# Side-chain requirements for a minibinder against a bulb-type lectin domain

The target, a bulb-type lectin domain-containing protein from *Hymenobacter montanus*, is modelled with this sequence: MKSTLKFSLFTALLSLGLAGCSKEEAPTPKAPSAATTTADTNGENRLRVGERLTTNQFLQSPNGQYRLVMQSDGNLVIYRLADLSARWSSRTAGTPGAFCTMQGDGNFVVYAPNGRPRASTGARTGFRNDHYAFLADNGTLFLAIAGYGVVAVNR

The starting minibinder has 69 residues: MLRFIGTFKWESEDGTRSIIYEAYVDKDEDGNYIVYFKGIEGNIKDLSEKELMEVFLAVNEYYDEHLAQ

Modelled complex:
Amino acid sequence: MKSTLKFSLFTALLSLGLAGCSKEEAPTPKAPSAATTTADTNGENRLRVGERLTTNQFLQSPNGQYRLVMQSDGNLVIYRLADLSARWSSRTAGTPGAFCTMQGDGNFVVYAPNGRPRASTGARTGFRNDHYAFLADNGTLFLAIAGYGVVAVNR
Amino acid sequence: MLRFIGTFKWESEDGTRSIIYEAYVDKDEDGNYIVYFKGIEGNIKDLSEKELMEVFLAVNEYYDEHLAQ
């Protein structure tokens, strides 16, 4: 539909003017999770049902400009790589060892290490294995939820 | 709480594919937004990632112009 139904982001459409000082969440050593690095290769931008991002793992948008990073402090953050500004976070800092996952019920969840949910988008379906989350070239994390529709997690 | 934004039509540039969809927004007290798209005709899952960004931008522009206040 090109007929323009308009809908402005409330803010910050692109205002990462950066004067720099924004403090991204803690720069942590990013090398350690060698075993299950799903997003630092070939620009992978998706997380499929049953996959997870653990500490220091990330997704990257296809154009290389954004990363969704599972930080060691437990915050899940989308960064714009040109200036390292945070575009969105799950607001789960203070949960070290947290991981995020795309679930079969269409729920995208950040879990504490003990399995307690700390942030989630809500279940939408019964169990299916063909949902996925993806980080798009505009810095939005989308959930493609089979049998339901699409959710944009951030603006 | 979930708020209905409207019903929209997406068409491919060559006119051979189209989706009619509803869009909804939810906003919590922390200011987080979640936007939902549900296909009424056609399957919104058939859109490419780039096409989904077009849909998302159109819905966002409408909301900001008409409903965000």

In the starting model, the binder's third strand pairs with the target backbone at Val150 and Ala152. The binder's helix lies across target Phe134, Ala136 and Phe142 and extends toward Arg155 and the target's N-terminal segment. All structures and binding outcomes here are predictions, with no experimental measurement behind them. Each mutant is made from, and compared with, the best design so far, called the incumbent.

## The helix face and the first strand

M53Q leaves predicted binding about the same. Binder Met53 rests against target Ala136, Asp137 and Asn138; glutamine keeps the Ala136 contact and hydrogen-bonds to the backbone of the other two as the pose shifts. The polar bonds may simply offset the lost packing, and methionine stays.

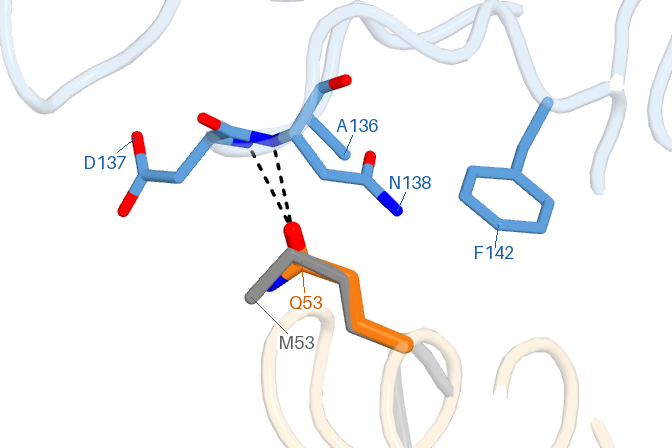
M53Q, with the old side chain in gray laid onto the new pose, the new one in orange, and target Ala136, Asp137, Asn138 and Phe142 in blue. These views use one predicted model apiece and draw its polar contacts as dashes; a bond that most other predictions lack is treated as absent in the text.

E11Y makes no appreciable difference to predicted stability. Binder Glu11, on the first strand, only grazes target Met1, and tyrosine finds no lasting partner. The shifted pose brings binder Tyr63 against target Arg155, without net benefit.

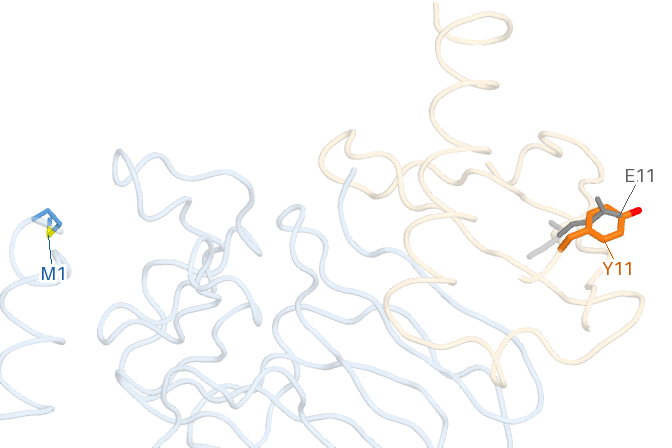
E11Y beside target Met1.

E11S is also predicted to be neutral. The pose moves, and serine makes no persistent target contact. Since large and small replacements fare alike, binder position 11 probably contributes little, and Glu11 is retained.

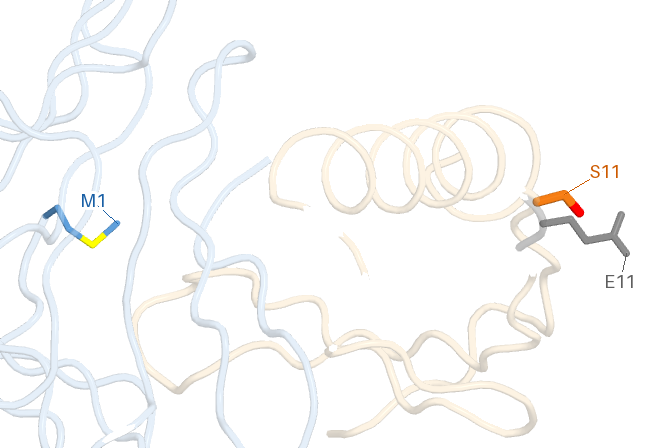
E11S beside target Met1.

## The helix end and the target's N-terminal segment

N60Y is predicted to destabilize the complex. On the binder's helix, Asn60 contacts target Phe7 and hydrogen-bonds to target Arg155, whereas the mutant cannot be placed reliably. A bulky ring may crowd this junction while forfeiting the amide's bond.

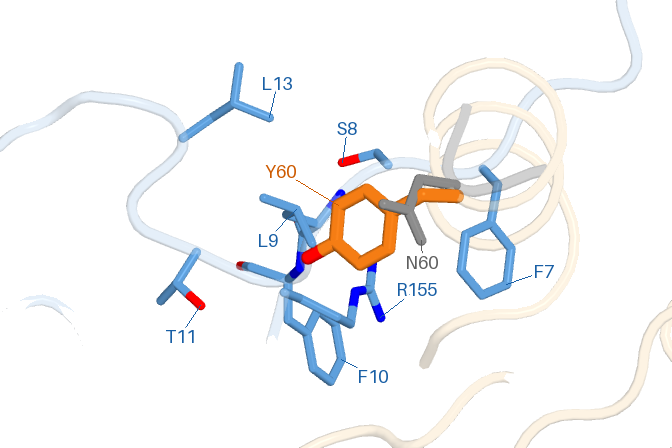
N60Y laid onto the earlier pose, near target Phe7, Ser8 and Arg155.

F8H/V59T/Y63M is predicted to diminish binding. Binder Phe8, on the first strand, and helical Val59 brush target Leu5, while binder Tyr63 brushes target Arg155. No dependable pose emerges. Greater polarity at positions 8 and 59 could weaken the binder's own packing, but the individual effects are unresolved.

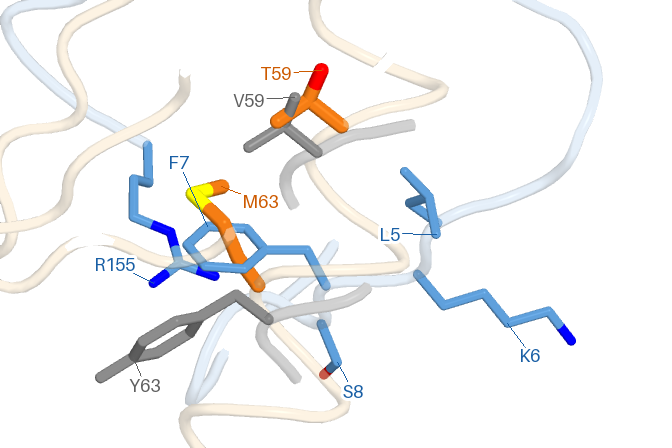
Y63M and V59T on the earlier pose, with target Leu5, Phe7 and Arg155.

With I5V/F8Y/E65G, the prediction is a destabilized complex. Binder Ile5 and Glu65 have no sustained target contact and Phe8 only a marginal one, so the interface does not explain the mutant's uncertain placement. Glycine may loosen the helix, though it is not tested alone.

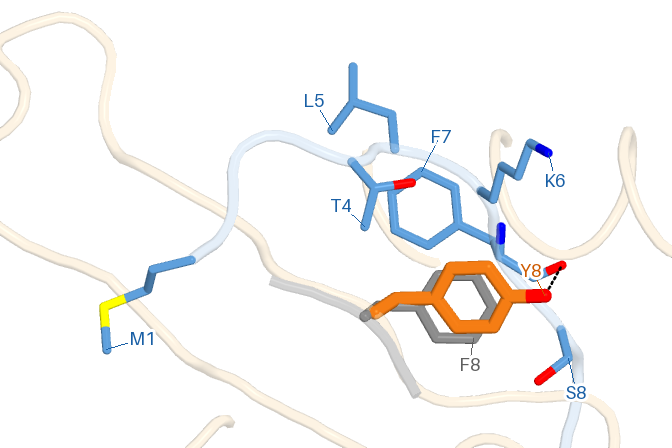
F8Y near target Met1, Leu5 and Phe7.

I34R/F56R/Y62F is expected to diminish binding. Binder Phe56 sits against target Thr140, Phe142, Ala152 and Arg155; binder Ile34 skims the target strand, and binder Tyr62 meets target Leu5. The mutant has no convincing pose. Arginine at 56 would put charge on a largely nonpolar patch beside another arginine, a plausible but unisolated cause.

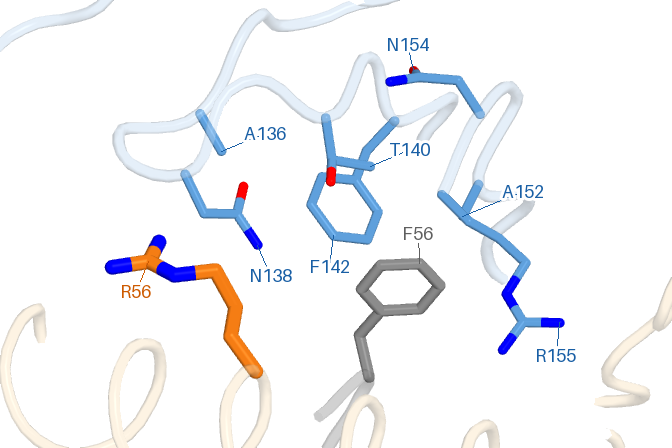
F56R on the earlier pose, among target Thr140, Phe142, Ala152 and Arg155.

V59L destabilizes the modelled complex. Binder Val59 makes only glancing contact with target Leu5, yet leucine leaves the binding mode unresolved. The longer side chain may fit poorly within the binder itself. The starting design remains the incumbent.

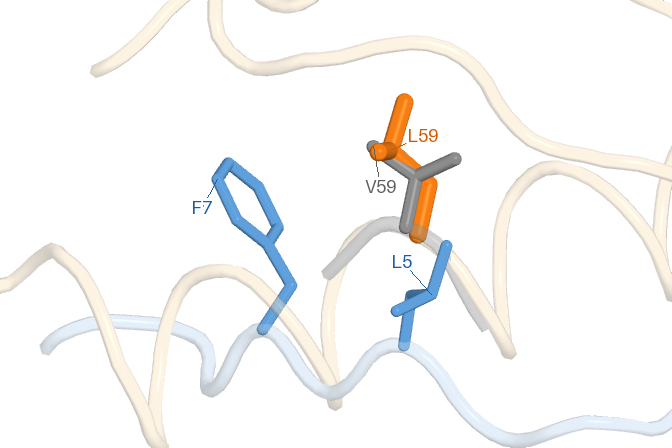
V59L on the earlier pose, beside target Leu5 and Phe7.

## The connecting loop and the start of the helix

K45N/A68E is predicted to boost binding greatly and becomes the incumbent. In the binder's loop, Lys45 leans on target Ala146; in the shifted pose, asparagine contacts target Gly149 and hydrogen-bonds to its backbone. A short amide suits the accessible backbone around a glycine. Binder position 68 has no steady contact before or after, making K45N the likelier contributor, although neither substitution is tested separately.

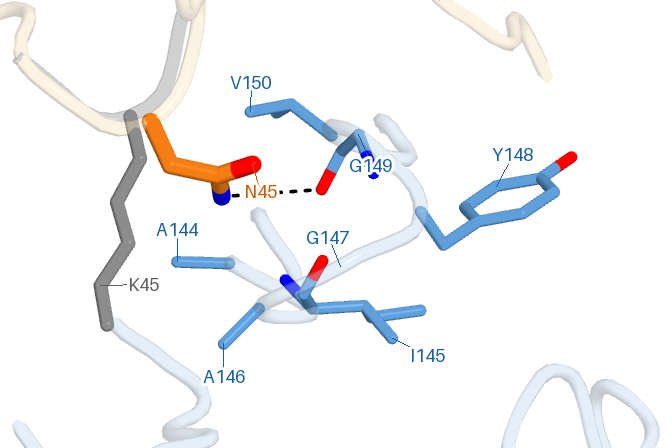
K45N beside the target segment from Ala144 to Val150.

E49A is predicted to destabilize the complex severely. Binder Glu49 hydrogen-bonds to the target's Asn45, forms a salt bridge with target Arg46 and lies against target Phe134. Alanine offers neither the carboxylate nor the reach, which may explain why no reliable pose remains.

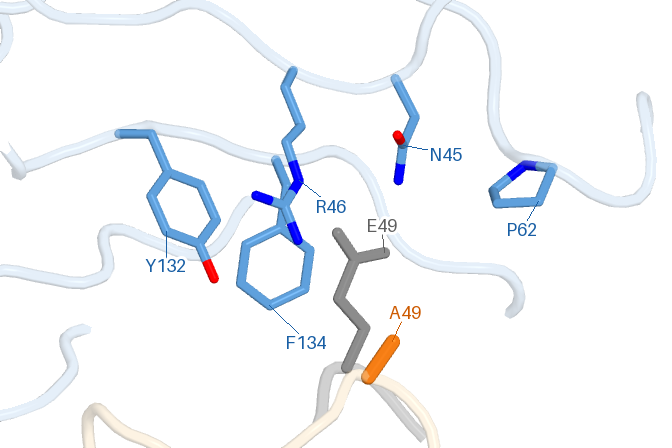
E49A on the earlier pose, facing target Asn45, Arg46 and Phe134.

K50R diminishes predicted binding. Neither side chain at this helix position engages the target consistently. Elsewhere, binder Asp30 gains a backbone hydrogen bond to target Arg91, and binder Tyr36 loses its bond to target Arg124. The effect appears indirect, and lysine is kept.

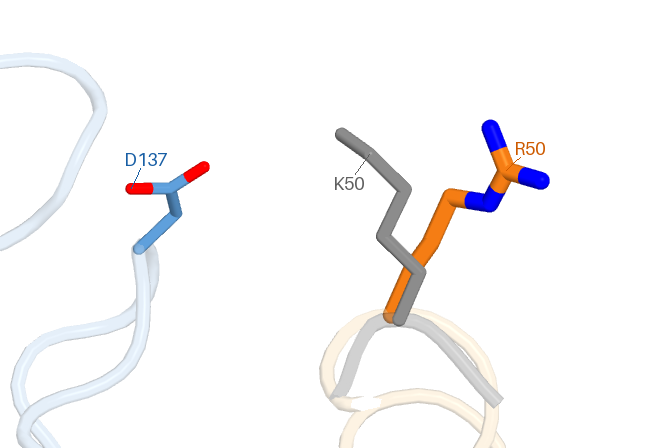
K50R near target Asp137.

## The paired strand and the adjoining hydrophobic surface

F37M/V55I/F56Y is predicted to stabilize the complex, and all three substitutions are carried forward. Binder Met37 preserves backbone pairing and packing with target Val150. Binder Tyr56 keeps the phenylalanine's partners, target Thr140, Phe142, Ala152 and Arg155, while binder position 55 still lacks a steady contact. New backbone bonds join binder Tyr33 to target Arg155 and binder Gly39 to target Tyr148. Binder Asn45 trades packing on target Gly149 for Ala146, and binder Tyr36 loses its bond to target Arg124 and its contact with Tyr148. Extended strand pairing may underlie the gain, which cannot be assigned to one substitution.

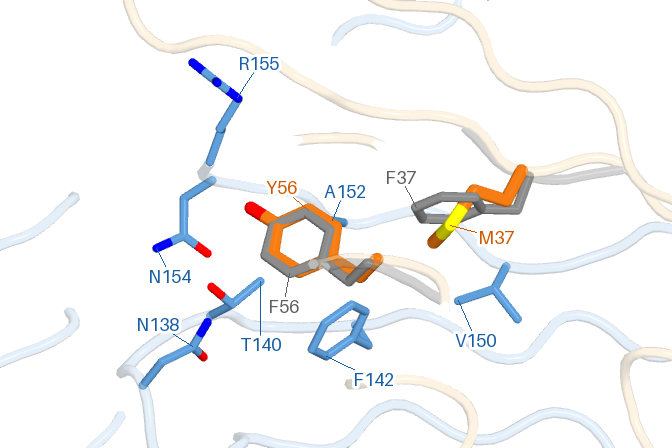
F56Y and F37M, with the old binder on the new pose, near target Phe142, Val150, Ala152 and Arg155.

E49I/N60E is predicted to diminish binding sharply. Binder Ile49 still touches target Phe134 but cannot bond to target Asn45 or Arg46. Binder Glu60 gives up target Arg155 and merely grazes Asn154. The pose shifts, and the losses include binder Tyr33's backbone bond. Either substitution could be responsible.

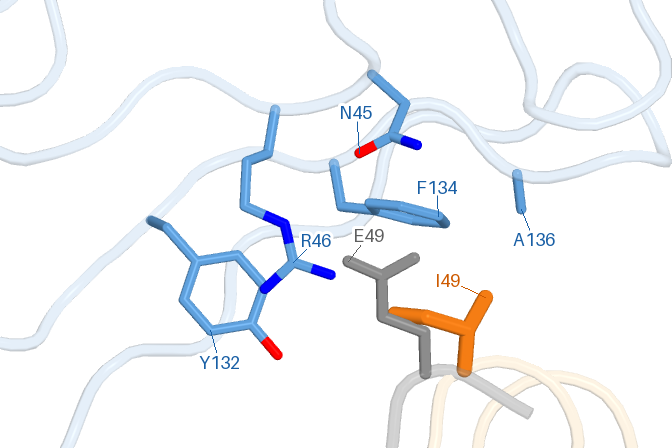
E49I with target Asn45, Arg46 and Phe134.

Y24L/M37Q strongly destabilizes the predicted complex. Binder Gln37 keeps the backbone bond to target Val150 but loses the side-chain packing, suggesting that an amide suits this nonpolar neighbor poorly. In the shifted pose, binder Tyr36 regains contacts while Tyr33 and Ile34 lose others. Binder position 24, on the second strand, has no steady target contact but could affect the fold.

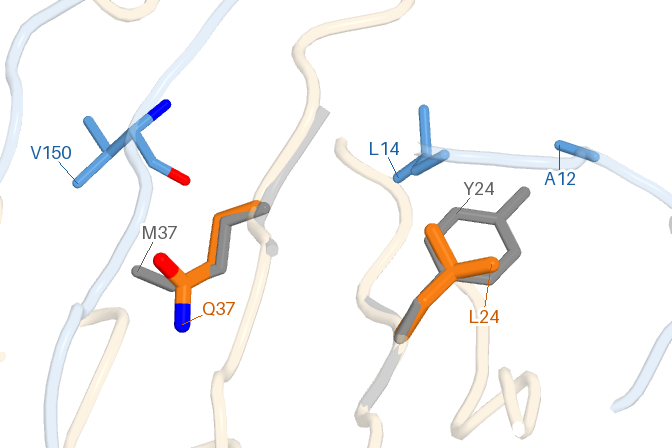
M37Q and Y24L, with the old binder on the new pose, near target Ala12, Leu14 and Val150.

For L52Q/M53R/D64V, predicted binding is greatly diminished. Binder Leu52 covers target Phe134 and Val150, binder Met53 covers target Ala136, Asn138 and Phe142, and binder Asp64 forms a salt bridge with target Arg155. The mutant docks differently: Gln52 skims target Val151, Arg53 meets target Tyr148, and Val64 has no regular partner. Losing hydrophobic anchors and a charge pair together probably undermines the original arrangement.

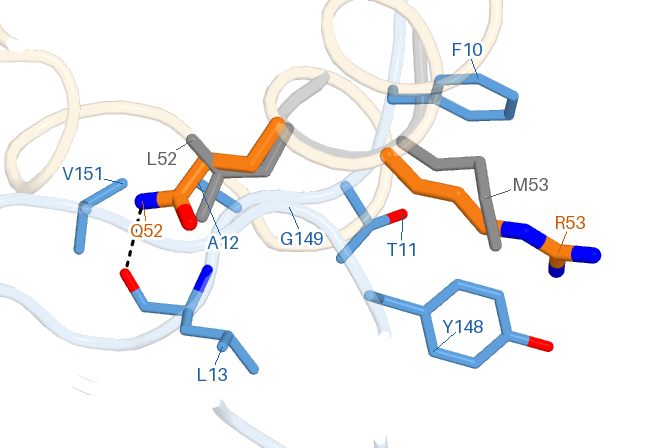
L52Q and M53R, with the old binder on the new pose, near target Tyr148, Gly149 and Val151.

M37L is predicted to boost binding and gives a new incumbent. Leucine retains both the backbone bond and the packing with target Val150, and being less flexible than methionine, it may cost less to immobilize. As the pose adjusts, binder Met53 reaches target Asp137 and binder Tyr56 hydrogen-bonds to the backbone of target Asn154. The gain comes although binder Tyr33 and Asn60 lose their hydrogen bonds to target Arg155, and binder Asn45 leaves target Ala146.

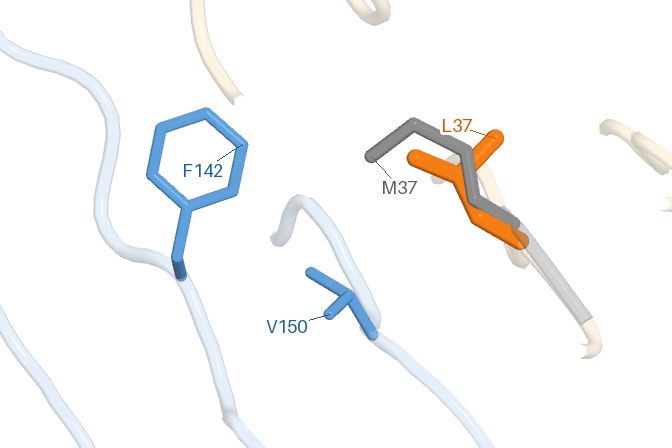
M37L beside target Phe142 and Val150.

E49P/L52I is expected to destabilize the complex markedly. Binder Glu49 and Leu52 both contact target Phe134, with Leu52 also reaching Val150, and the mutant has no trustworthy pose. Proline may distort the helix, and β-branched isoleucine may fit the surface less well; their effects are not separated.

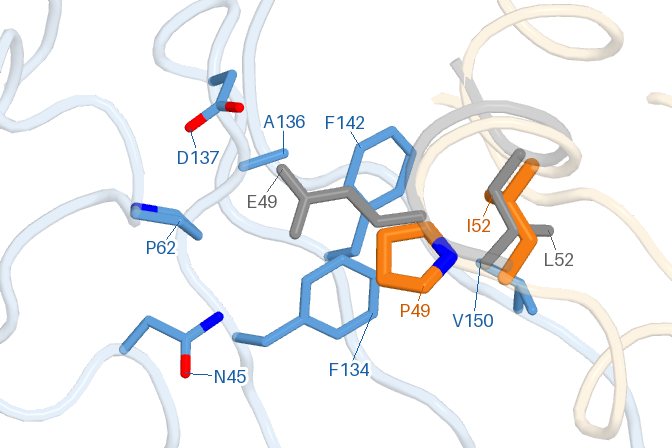
E49P and L52I on the earlier pose, with target Phe134, Phe142 and Val150.

I34F/N60E substantially diminishes predicted binding. Binder Phe34 adds target Val151 to the existing Val153 contact, and binder Glu60 gains a salt bridge with target Arg155. Other contacts also form as the pose shifts, but binder Lys38 leaves target Tyr148 and binder Ile44 leaves target Gly149 and Val150. Those losses may outweigh the additions.

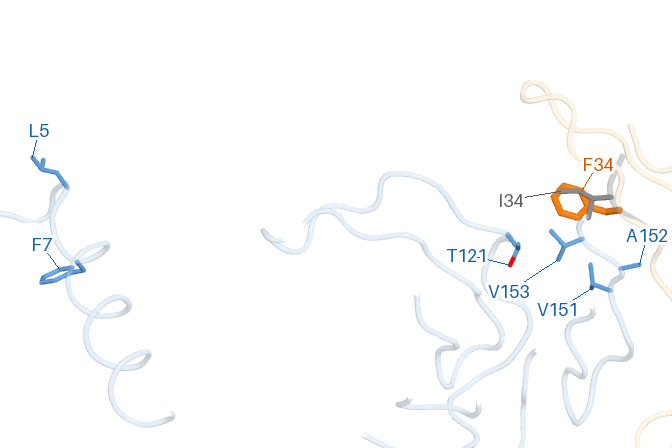
I34F near target Val151, Ala152 and Val153.

L52S is predicted to destabilize the complex severely. Serine is small and polar, poorly equipped to bridge target Phe134 and Val150 as binder Leu52 does, and the mutant cannot be positioned with confidence. This single substitution supports an anchoring role for the leucine.

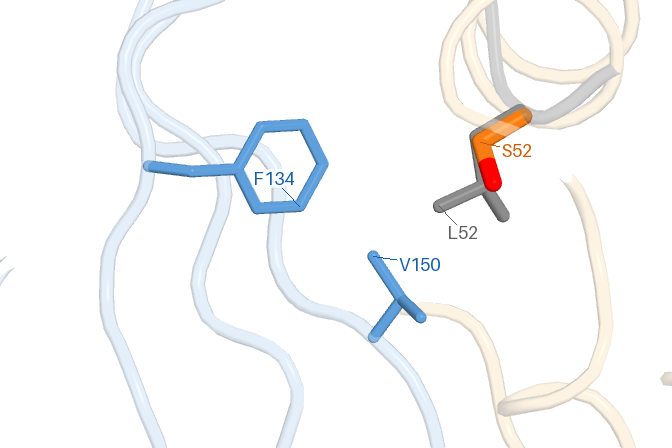
L52S on the earlier pose, beside target Phe134 and Val150.

## The assembled interface

The best design overall is the M37L mutant, which carries F37L/K45N/V55I/F56Y/A68E relative to the start and is predicted to bind far better than it.

Its sequence is: MLRFIGTFKWESEDGTRSIIYEAYVDKDEDGNYIVYLKGIEGNINDLSEKELMEIYLAVNEYYDEHLEQ

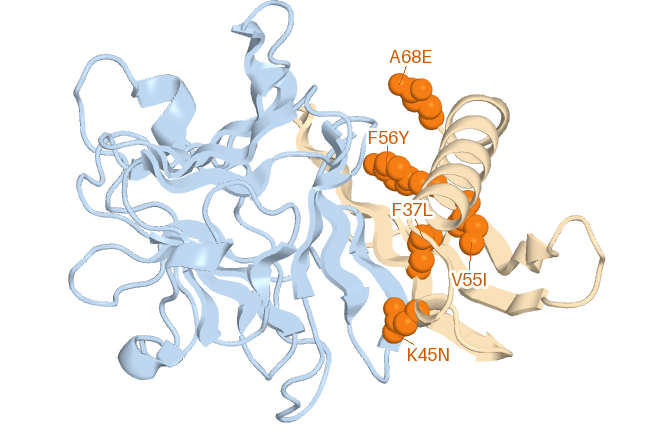
The final complex, with the target in pale blue, the binder in pale orange and side chains that differ from the start as orange spheres.

The predictions favor a binder that pairs with the target's backbone and covers the adjacent hydrophobic surface. Binder Val35, Leu37 and Gly39 bond to target Ala152, Val150 and Tyr148, respectively. Position 37 does best with a nonpolar side chain, leucine ahead of methionine. In the binder's loop, the favored design places Ile44 against target Gly149 and Val150, and a short amide at 45, now bonded to the backbone of target Ile145.

On the binder's helix, the predictions favor leucine at 52 over target Phe134 and Val150, and an aromatic ring at 56 against target Phe142. Position 53 keeps methionine, though glutamine is tolerated in the starting design. Glutamate is preferred at 49, even though the final model retains only its packing on target Phe134. Binder Asn60 and Asp64 supply polar partners for target Arg155.

The predictions argue against shortening binder positions 49 or 52, introducing a bulky ring at 60, or enlarging Val59 to leucine or Lys50 to arginine. Less certainly, because the substitutions come in combination, they also disfavor glutamine at 37, arginine at 56 and glutamate at 60.